Side-chain changes in a minibinder against desulfoferrodoxin

Target, bacterial desulfoferrodoxin: MAEAKFFRCTKCGNLVYVAHDGGGPLVCCGEPMEALKAGSTDAATEKHVPVISEAPHGHITVKVGEVEHPMTEEHYIEWVCVVTDGRASFKFFKPGDKPEATFGGVAGASVTAYAYCNLHGLWKAEA

Starting binder, 64 residues: DDDFQTQIDRDFDDKSKYTMAIPLMPKNQVLLIDANGKVKLAVTVRTQAELDAALAEVRRLMAQ

Folding the sequences together gives this model.
């Protein structure tokens, strides 16, 4: 299954992608980090759920979302991530960027796209 | 390489008790965490080449 694990510290807000989980504890600020659940916040799905579309040469384009998300300093999509069984690929954004990216290396694979909003958390879509 | 997409191949040793974590705040780091939660390796990476080198060291440590 093409899924990825993300954890956040509830005290300081540190966010990590876990590329390999050996089963030991993840601790930040003296407490276990919280596993993020995609789509768990009460926010507009049409602006947050990433949209996956075909691009030339077997690539995909991921944009956030069907209605374009704000990209202000106070409210923006920090990154998107495309995950297959063999790879995780990230594109990081700054305020003012268009919240979209094109990824290769996905031919013939099941794909999950993740997007992270600084205010509204983790979101995903599968293709 | 500001437009470079960070790529991480997911071919780590399934039997390893180490956890590999990548902070996603605007820090480019690789963390290797042992079974007790202690940070064994913390290295800042700024390019894909540096990331690949860090991942090679992580794979070497995981094989021990």
């Amino acid at each position: 299954m093409a899924e990825a694990k993300f954890f956040r510290c509830t005290k300081c807000g540190n966010l990590v992608y876990v590329a390999h989980d050996g089963g030991g504890p993840l601790v930040c600020c003296g407490e276990p980090m919280e596993a993020l659940k995609a789509g768990s916040t009460d926010a507009a799905t049409e602006k947050h759920v990433p949209v996956i579309s075909e691009a030339p040469h077997g690539h995909i384009t991921v944009k956030v979302g069907e209605v374009e998300h704000p990209m202000t300093e106070e409210h923006y999509i920090e990154w998107v991530c495309v995950v297959t069984d063999g790879r995780a690929s990230f594109k990081f954004f700054k305020p003012g960027d268009k919240p979209e990216a094109t990824f290769g290396g996905v031919a013939g694979a099941s794909v999950t796209a993740y997007a992270y909003c600084n205010l509204h958390g983790l979101w995903k879509a599968e293709a | 390489d500001d437009d470079f997409q960070t790529q991480i191949d997911r071919d780590f040793d399934d039997k390893s008790k180490y956890t590999m974590a990548i902070p996603l705040m605007p820090k480019n780091q690789v963390l290797l965490i042992d079974a007790n939660g202690k940070v064994k390796l913390a290295v800042t990476v700024r390019t894909q080449a540096e990331l690949d080198a860090a991942l090679a060291e992580v794979r070497r440590l995981m094989a021990q």

The site comprises two target strands and their adjoining loops. The binder's first strand, residues 5 to 9, pairs with the target backbone at Ala88 and Phe90, while its second runs along target Leu15 to His20. Just beyond the second strand, binder Leu24 sits among hydrophobic target residues that include Phe6, Tyr17, Trp79, Phe90 and Phe92.

All structures and effects on binding are a computational model's estimates, not measurements. Each round alters the best design so far, called the incumbent, and is judged against it.

In round 1, Pro23→Val gives a predicted improvement in binding and is carried forward. Proline, in the second strand, only grazes target Leu15 and Val16, whereas valine rests against Val16. Binder Ala21 and Met25 also gain contacts with target Val18 and Tyr116, respectively. Proline fits poorly in most strands, so its removal may matter more than the choice of replacement.

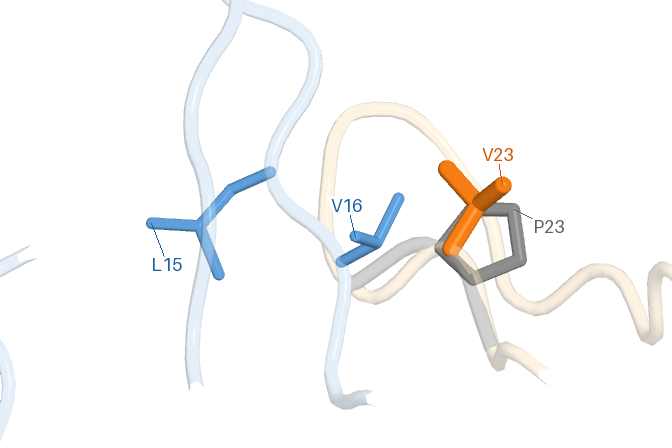
Pro23→Val beside target Leu15 and Val16, with the old side chain in gray, the new one in orange and target residues in blue. Here and below, any dashes link polar atoms that lie close in one sampled model; the description keeps to bonds found in a majority of the models.

Relative to the incumbent, Met20→Ala in round 2 strengthens the modelled association and is kept. This second-strand residue retains its backbone hydrogen bonds to target Ala19 and His20 but gives up side-chain packing against Ala19. The backbone pairing appears sufficient here, although the contacts do not show why alanine does better.

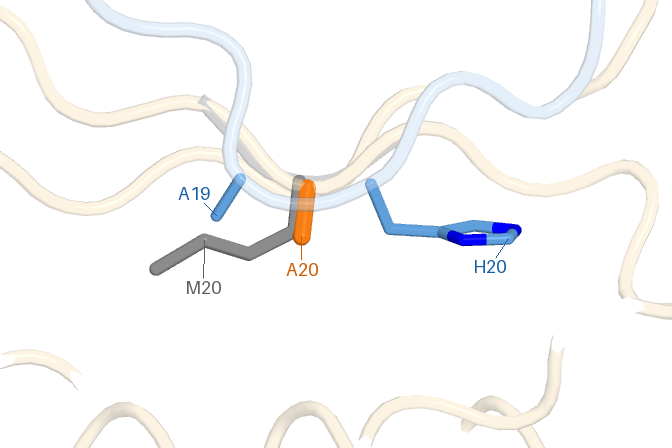
Met20→Ala beside target Ala19 and His20.

Round 3 tests Arg10→His, a predicted loser for binding. From the loop after the first strand, arginine hydrogen-bonds to the backbone of target Glu3 and Thr84 and lies against Val83, Gly86 and Arg87. Histidine keeps the last two contacts and bonds to target Tyr17, but loses the others. Its compact ring apparently offers too little in exchange, and arginine stays.

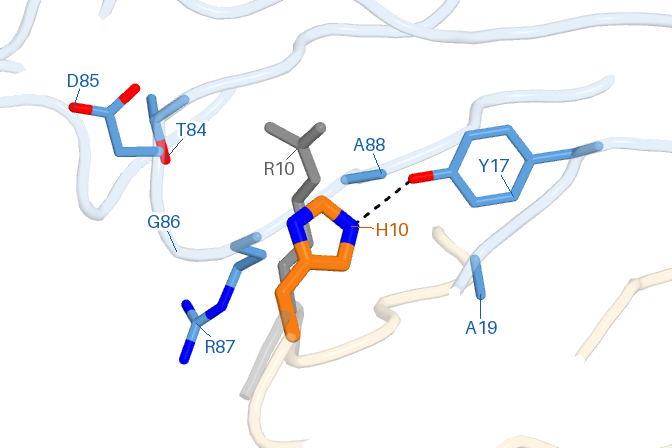
Arg10→His among target Tyr17, Ala19 and Thr84 to Ala88.

With Asp3→Glu in round 4, computed binding stays put, as does the incumbent. Either acid, in the binder's N-terminal loop, only brushes target Lys91. The extra methylene preserves the charge and creates no new interaction.

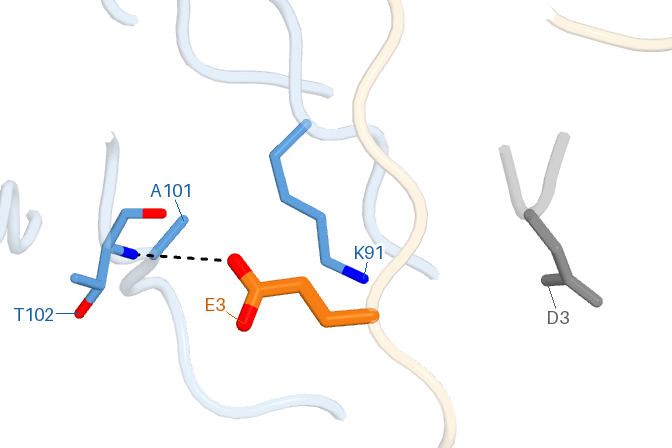
Asp3→Glu near target Lys91, Ala101 and Thr102, with the old binder laid onto the new pose.

Were the binder to take on Arg10→Val, the change in round 5, the expected result would be a loss of binding, so it is set aside. Valine holds on to target Gly86 but forfeits arginine's hydrogen bonds to Glu3 and Thr84 and its packing against Val83 and Arg87. It is probably too short to make substitute contacts. New pairing and packing between binder Phe4 and target Phe92 do not compensate.

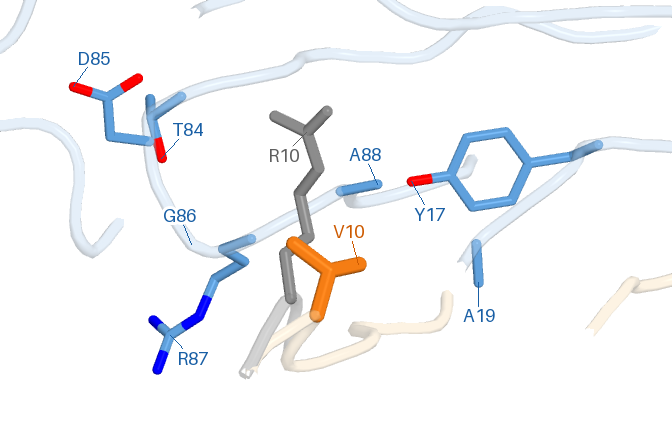
Arg10→Val among target Tyr17, Ala19 and Thr84 to Ala88.

In round 6, Thr19→Tyr greatly weakens the predicted association and is rejected. Threonine, at the start of the second strand, hydrogen-bonds to the backbone of target Gly22. Tyrosine instead leans on Gly24, the binder shifts, and binder Val23 comes away from target Val16. This glycine-rich target loop seems to suit a small polar partner better than a bulky ring.

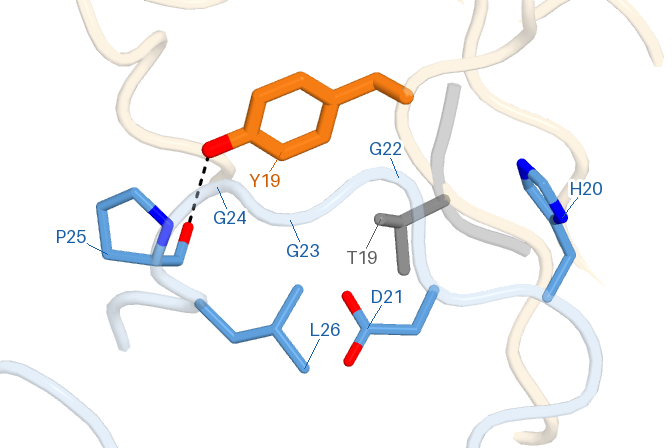
Thr19→Tyr beside target His20 to Leu26.

Round 7 pairs Ile8→Asp with Met62→His, a heavy loser for predicted binding. In the incumbent, which stands, first-strand Ile8 lies against target Tyr17 and Phe90, and helical Met62 against target His20. The variant cannot be placed reliably, so its contacts are unknown. Burying a carboxylate beside aromatic rings is a plausible cost, but the two changes cannot be separated.

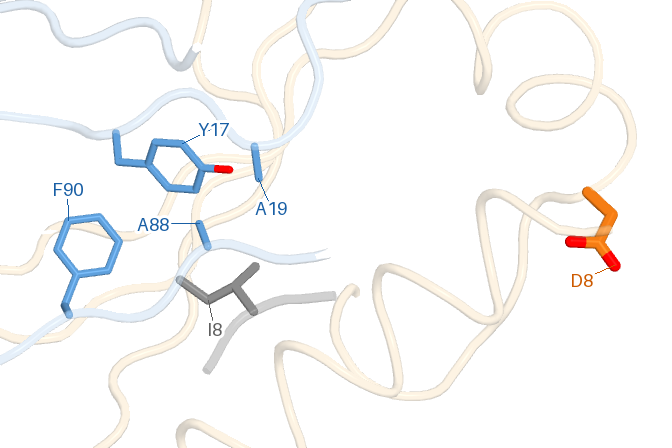
Ile8→Asp near target Tyr17, Ala19, Ala88 and Phe90, with the variant laid onto the earlier design's pose.

With Arg10→Trp, Asp13→Thr and Ile22→Phe in round 8, modelled binding drops sharply, and none is kept. Tryptophan lies against target Ala19 and His20, retaining only the Gly86 backbone bond from arginine's contacts. Binder loop residue 13 loses its hydrogen bond to target His20. In the second strand, Phe22 still pairs with the backbone of target Tyr17 but lacks isoleucine's packing against it. Any of these losses could contribute.

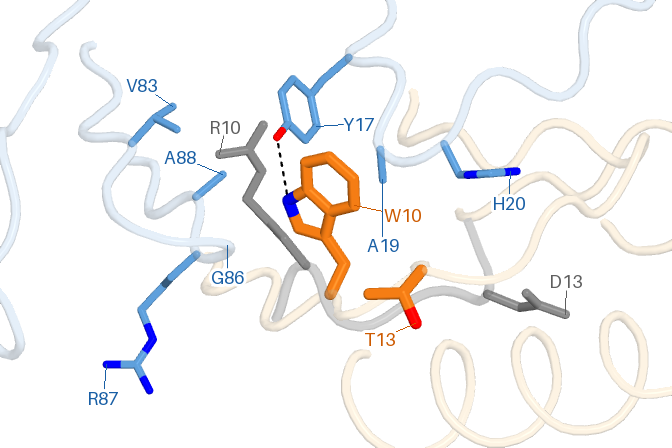
Arg10→Trp and Asp13→Thr near target Tyr17, Ala19, His20 and Gly86.

Adopting Ala20→Gly and Ile22→Lys, as in round 9, would bring a large predicted loss of binding, so the incumbent remains. The original residues pair the second strand with target Tyr17, Ala19 and His20, and no dependable arrangement emerges for the variant. Glycine may loosen the strand, while lysine would put a charge where isoleucine meets target Tyr17. Neither effect is isolated.

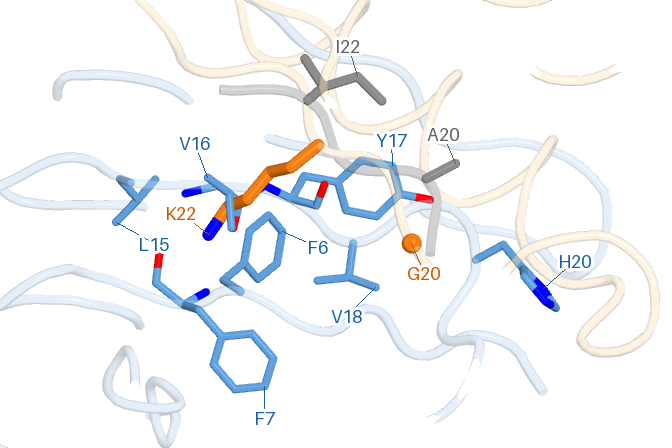
Ala20→Gly and Ile22→Lys near target Phe6, Leu15 to Val18 and His20, with the variant laid onto the earlier design's pose.

Relative to the incumbent, Phe4→Trp, Ile8→Asn and Met25→Leu in round 10 weaken the computed association and are dropped. Tryptophan engages target Phe90 and Phe92, which phenylalanine only skims, and leucine reproduces methionine's contacts with target Leu15, Glu78 and Tyr116. Asparagine trades isoleucine's aromatic neighbours and strand pairing for a hydrogen bond to the backbone of target Asp85. The salt bridge from binder Asp9 to target Arg87 also disappears. A disturbed first strand is the likeliest cause, though Asn8 is not tested alone.

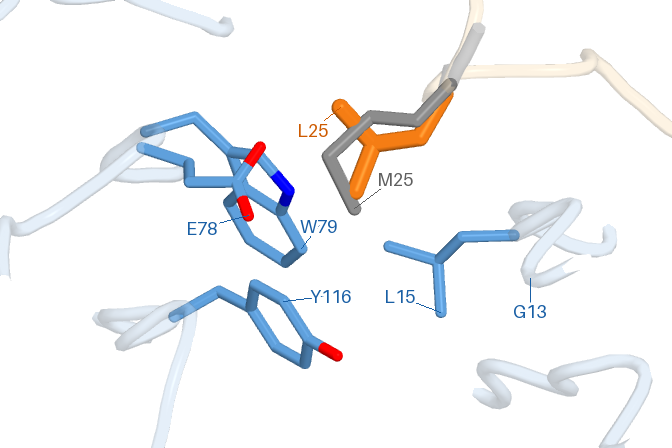
Met25→Leu near target Leu15, Glu78, Trp79 and Tyr116.

Round 11 combines Thr6→Phe and Met25→Asn, a predicted winner that becomes the incumbent. Binder Phe6 keeps the backbone bond to target Phe90 and adds packing against Phe90 and Phe92. In the loop after the second strand, Asn25 exchanges methionine's packing for a hydrogen bond to target Glu78. Binder Asp3 and Phe4 also engage target Lys91 and Phe92, although binder Ile8 loses touch with Phe90. A ring against rings and an amide beside a carboxylate are both sensible matches, and either may supply the gain.

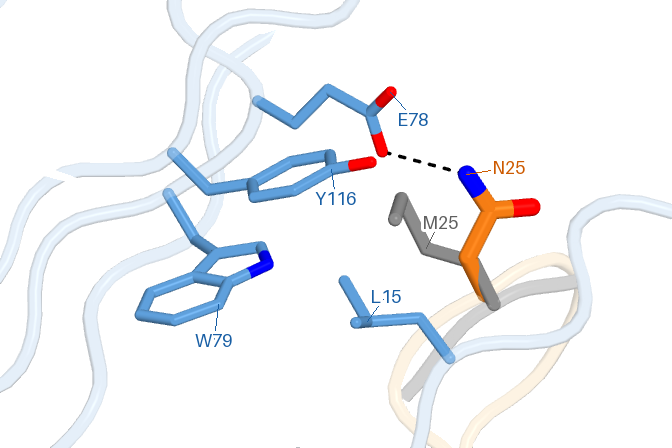
Met25→Asn near target Leu15, Glu78, Trp79 and Tyr116.

With Gln7→Asn in round 12, predicted binding holds about level, and glutamine is retained. This first-strand glutamine lies against target Arg87 and Ser89, whereas the shorter asparagine hydrogen-bonds to Ser89. Contact with target Phe90 passes from binder Phe6 to Ile8. The exchanges appear to cancel.

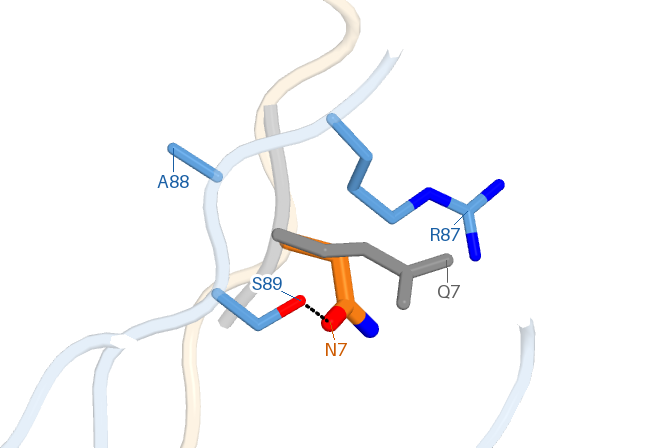
Gln7→Asn beside target Arg87, Ala88 and Ser89.

Taking on Gln7→Asn with Ala35→Pro in round 13 would leave expected binding essentially unchanged, and neither is adopted. Asparagine again bonds to target Ser89 and this time also touches Arg87, but binder Gln5 loses its hydrogen bond to target Thr102. Binder loop residue 35 stays at the fringe of target Gly24 and Pro25, where proline seems to add little.

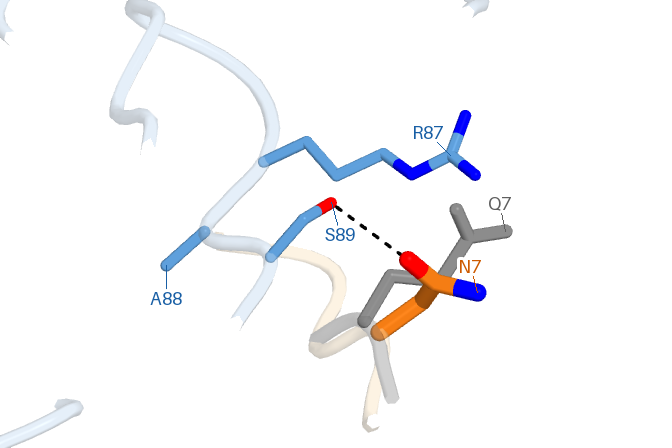
Gln7→Asn with target Arg87, Ala88 and Ser89.

In round 14, Phe4→Ile, Arg10→Leu and Val23→Thr strengthen the predicted association, and all are carried forward. Leucine gives up arginine's side-chain hydrogen bonds but nestles among target Tyr17, Ala19, Gly86, Arg87 and Ala88, spanning both target strands. Such packing could repay the lost bonds in a way that histidine and valine do not, although the credit cannot be assigned to leucine alone. Binder Ile4 keeps the backbone bond to target Phe92 and moves its packing to Lys91, while binder Thr23, shaped much like valine, still meets target Val16. Binder Ile8 also regains contact with target Phe90 as binder Phe6 loses its packing there.

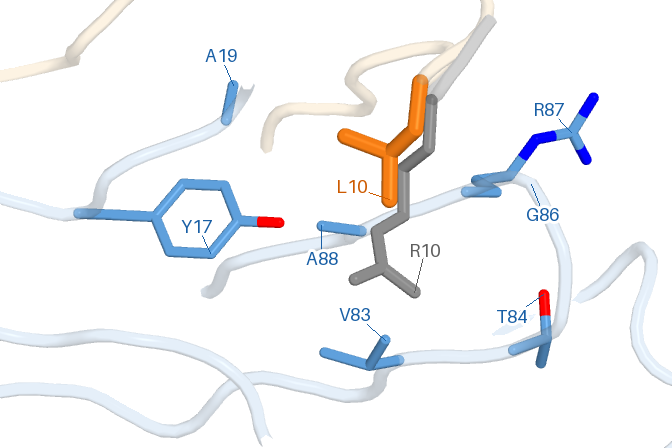
Arg10→Leu among target Tyr17, Ala19, Val83 and Gly86 to Ala88.

Round 15, Thr23→Arg with Asn28→Lys, counts as neutral for modelled binding and is not retained. Arginine keeps the contact with target Val16 and extends to Asn14, while lysine, in a loop, rests on target Phe92 as asparagine does. Binder Gln5 and Leu24 lose packing against target Phe103 and Val16, respectively. Both positions seem to accept long charged side chains, perhaps because the tips can stay in water.

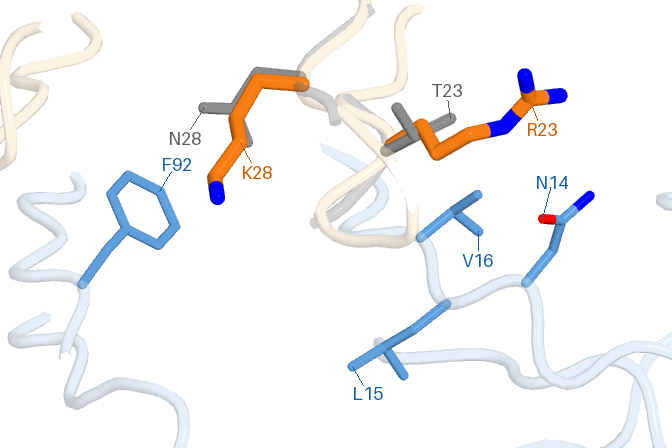
Thr23→Arg and Asn28→Lys near target Asn14, Leu15, Val16 and Phe92.

With Ala20→Leu and Thr23→Met in round 16, computed binding scarcely moves, and the incumbent stands. Leucine adds packing against target Ala19 with the backbone bonds intact, and methionine touches target Asn14 in place of Val16. Other contacts form along the strands, but binder Ile8 and Leu10 lose target Tyr17, and Ile8 also loses Phe90. Gains and losses may balance, and a larger residue at binder position 20 is tolerated in this combination.

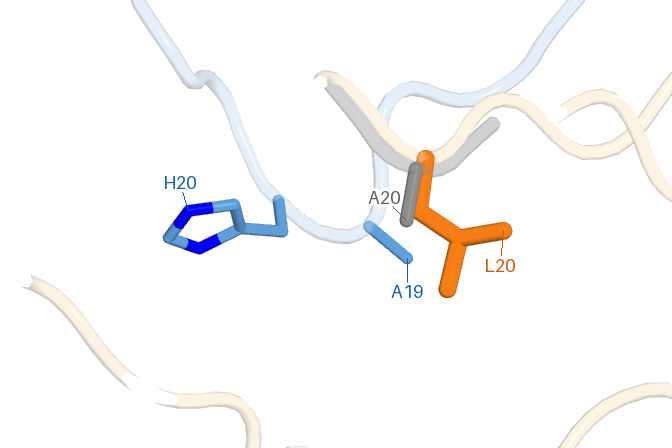
Ala20→Leu beside target Ala19 and His20.

Were the binder to take on Ala21→Leu, from round 17, no appreciable change in binding would be expected, so alanine stays. Alanine, in the second strand, hardly reaches the target, whereas leucine meets target Val16, Val18 and Leu26. The hydrophobic match looks reasonable, and the contacts do not explain the lack of benefit.

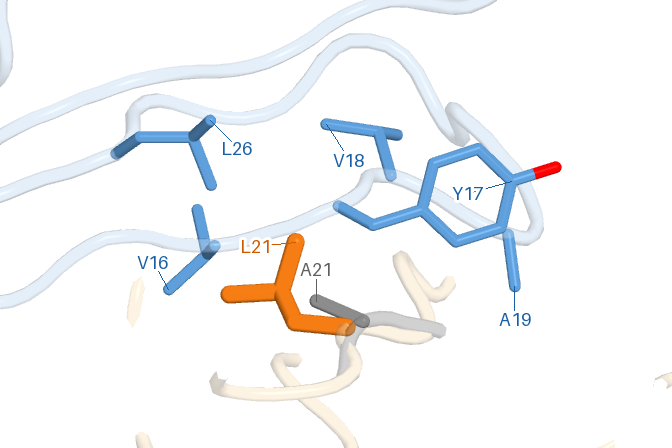
Ala21→Leu near target Val16 to Ala19 and Leu26.

Relative to the incumbent, Gln5→Asp and Ala35→Tyr in round 18 leave the predicted association much the same and are not kept. Glutamine touches target Lys91 and Phe103 and bonds to the Thr102 backbone. Aspartate instead forms a salt bridge with Lys91 and bonds to the backbone of target Phe90 and Phe92. Tyrosine covers target Gly22 to Gly24, where alanine makes little contact. The binder's N-terminus gains contacts with target Ala101 to Phe103, but binder Ile4 and Asn28 lose theirs with target Phe92, suggesting a rearrangement without net gain.

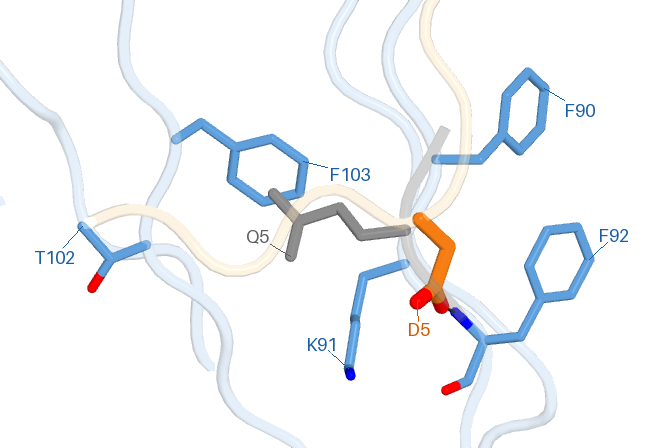
Gln5→Asp near target Phe90 to Phe92, Thr102 and Phe103.

Round 19 tests Asp34→Glu, a predicted loser by a wide margin, and aspartate is retained. This loop residue makes only glancing contact, with target Gly24 before and Leu26 after. Elsewhere, binder Asp2 and Asp3 gain contacts while Ile4 and Gln5 lose hydrogen bonds to target Phe92 and Thr102. The local contacts do not account for so large an effect. Aspartate often stabilises turns, so a role in the binder's own fold is possible.

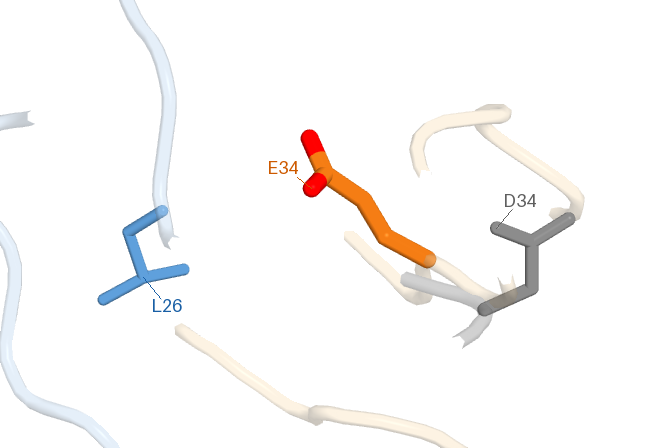
Asp34→Glu near target Leu26.

The best design overall is the incumbent from round 14: DDDIQFQIDLDFDDKSKYTAAITLNPKNQVLLIDANGKVKLAVTVRTQAELDAALAEVRRLMAQ

It carries Phe4→Ile, Thr6→Phe, Arg10→Leu, Met20→Ala, Pro23→Thr and Met25→Asn. Its interface is modelled with confidence, and its predicted binding is far better than that of the starting design.

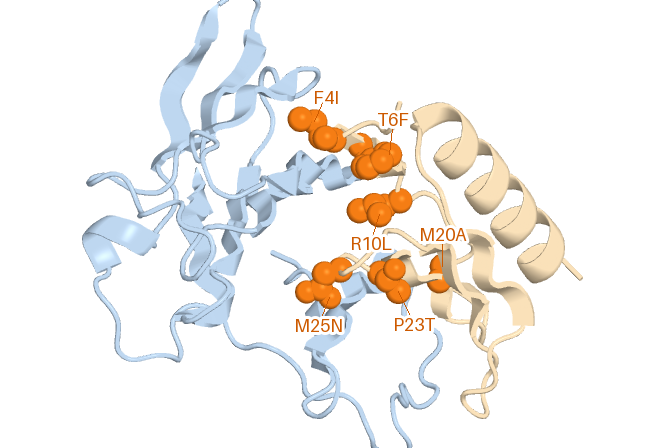
The whole final complex, with the target in pale blue, the binder in pale orange and side chains that differ from the start as orange spheres.

Against this target, the predictions favor a binder that pairs its backbone with both target strands and covers the nearby hydrophobic surface. On the first-strand side, the preferred combination is an aromatic residue at position 6 against target Phe92, isoleucine at 8 against target Tyr17 and Phe90, an acid at 9 opposite target Arg87, and leucine at 10 between target Tyr17, Ala19 and Ala88. On the second-strand side, it is threonine at 19 bonding to target Gly22, alanine at 20, isoleucine at 22, a residue other than proline at 23, leucine at 24 in the aromatic cluster, and a hydrogen-bonding amide at 25 beside target Glu78. Binder Phe12, Asp13 and Met62 gather around target His20. Several of these preferences rest on combined changes, and those at binder positions 9, 12 and 24 on modelled contacts alone.

The predictions disfavor histidine or valine at binder position 10, tyrosine at 19 and glutamate at 34. They also disfavor the combinations that put a polar residue at 8, or phenylalanine or lysine at 22, which include those with tryptophan at 10 and glycine at 20. Binder positions 3, 5, 7, 21, 28 and 35 tolerate the substitutions tried, but added contact there brings no clear gain in predicted binding.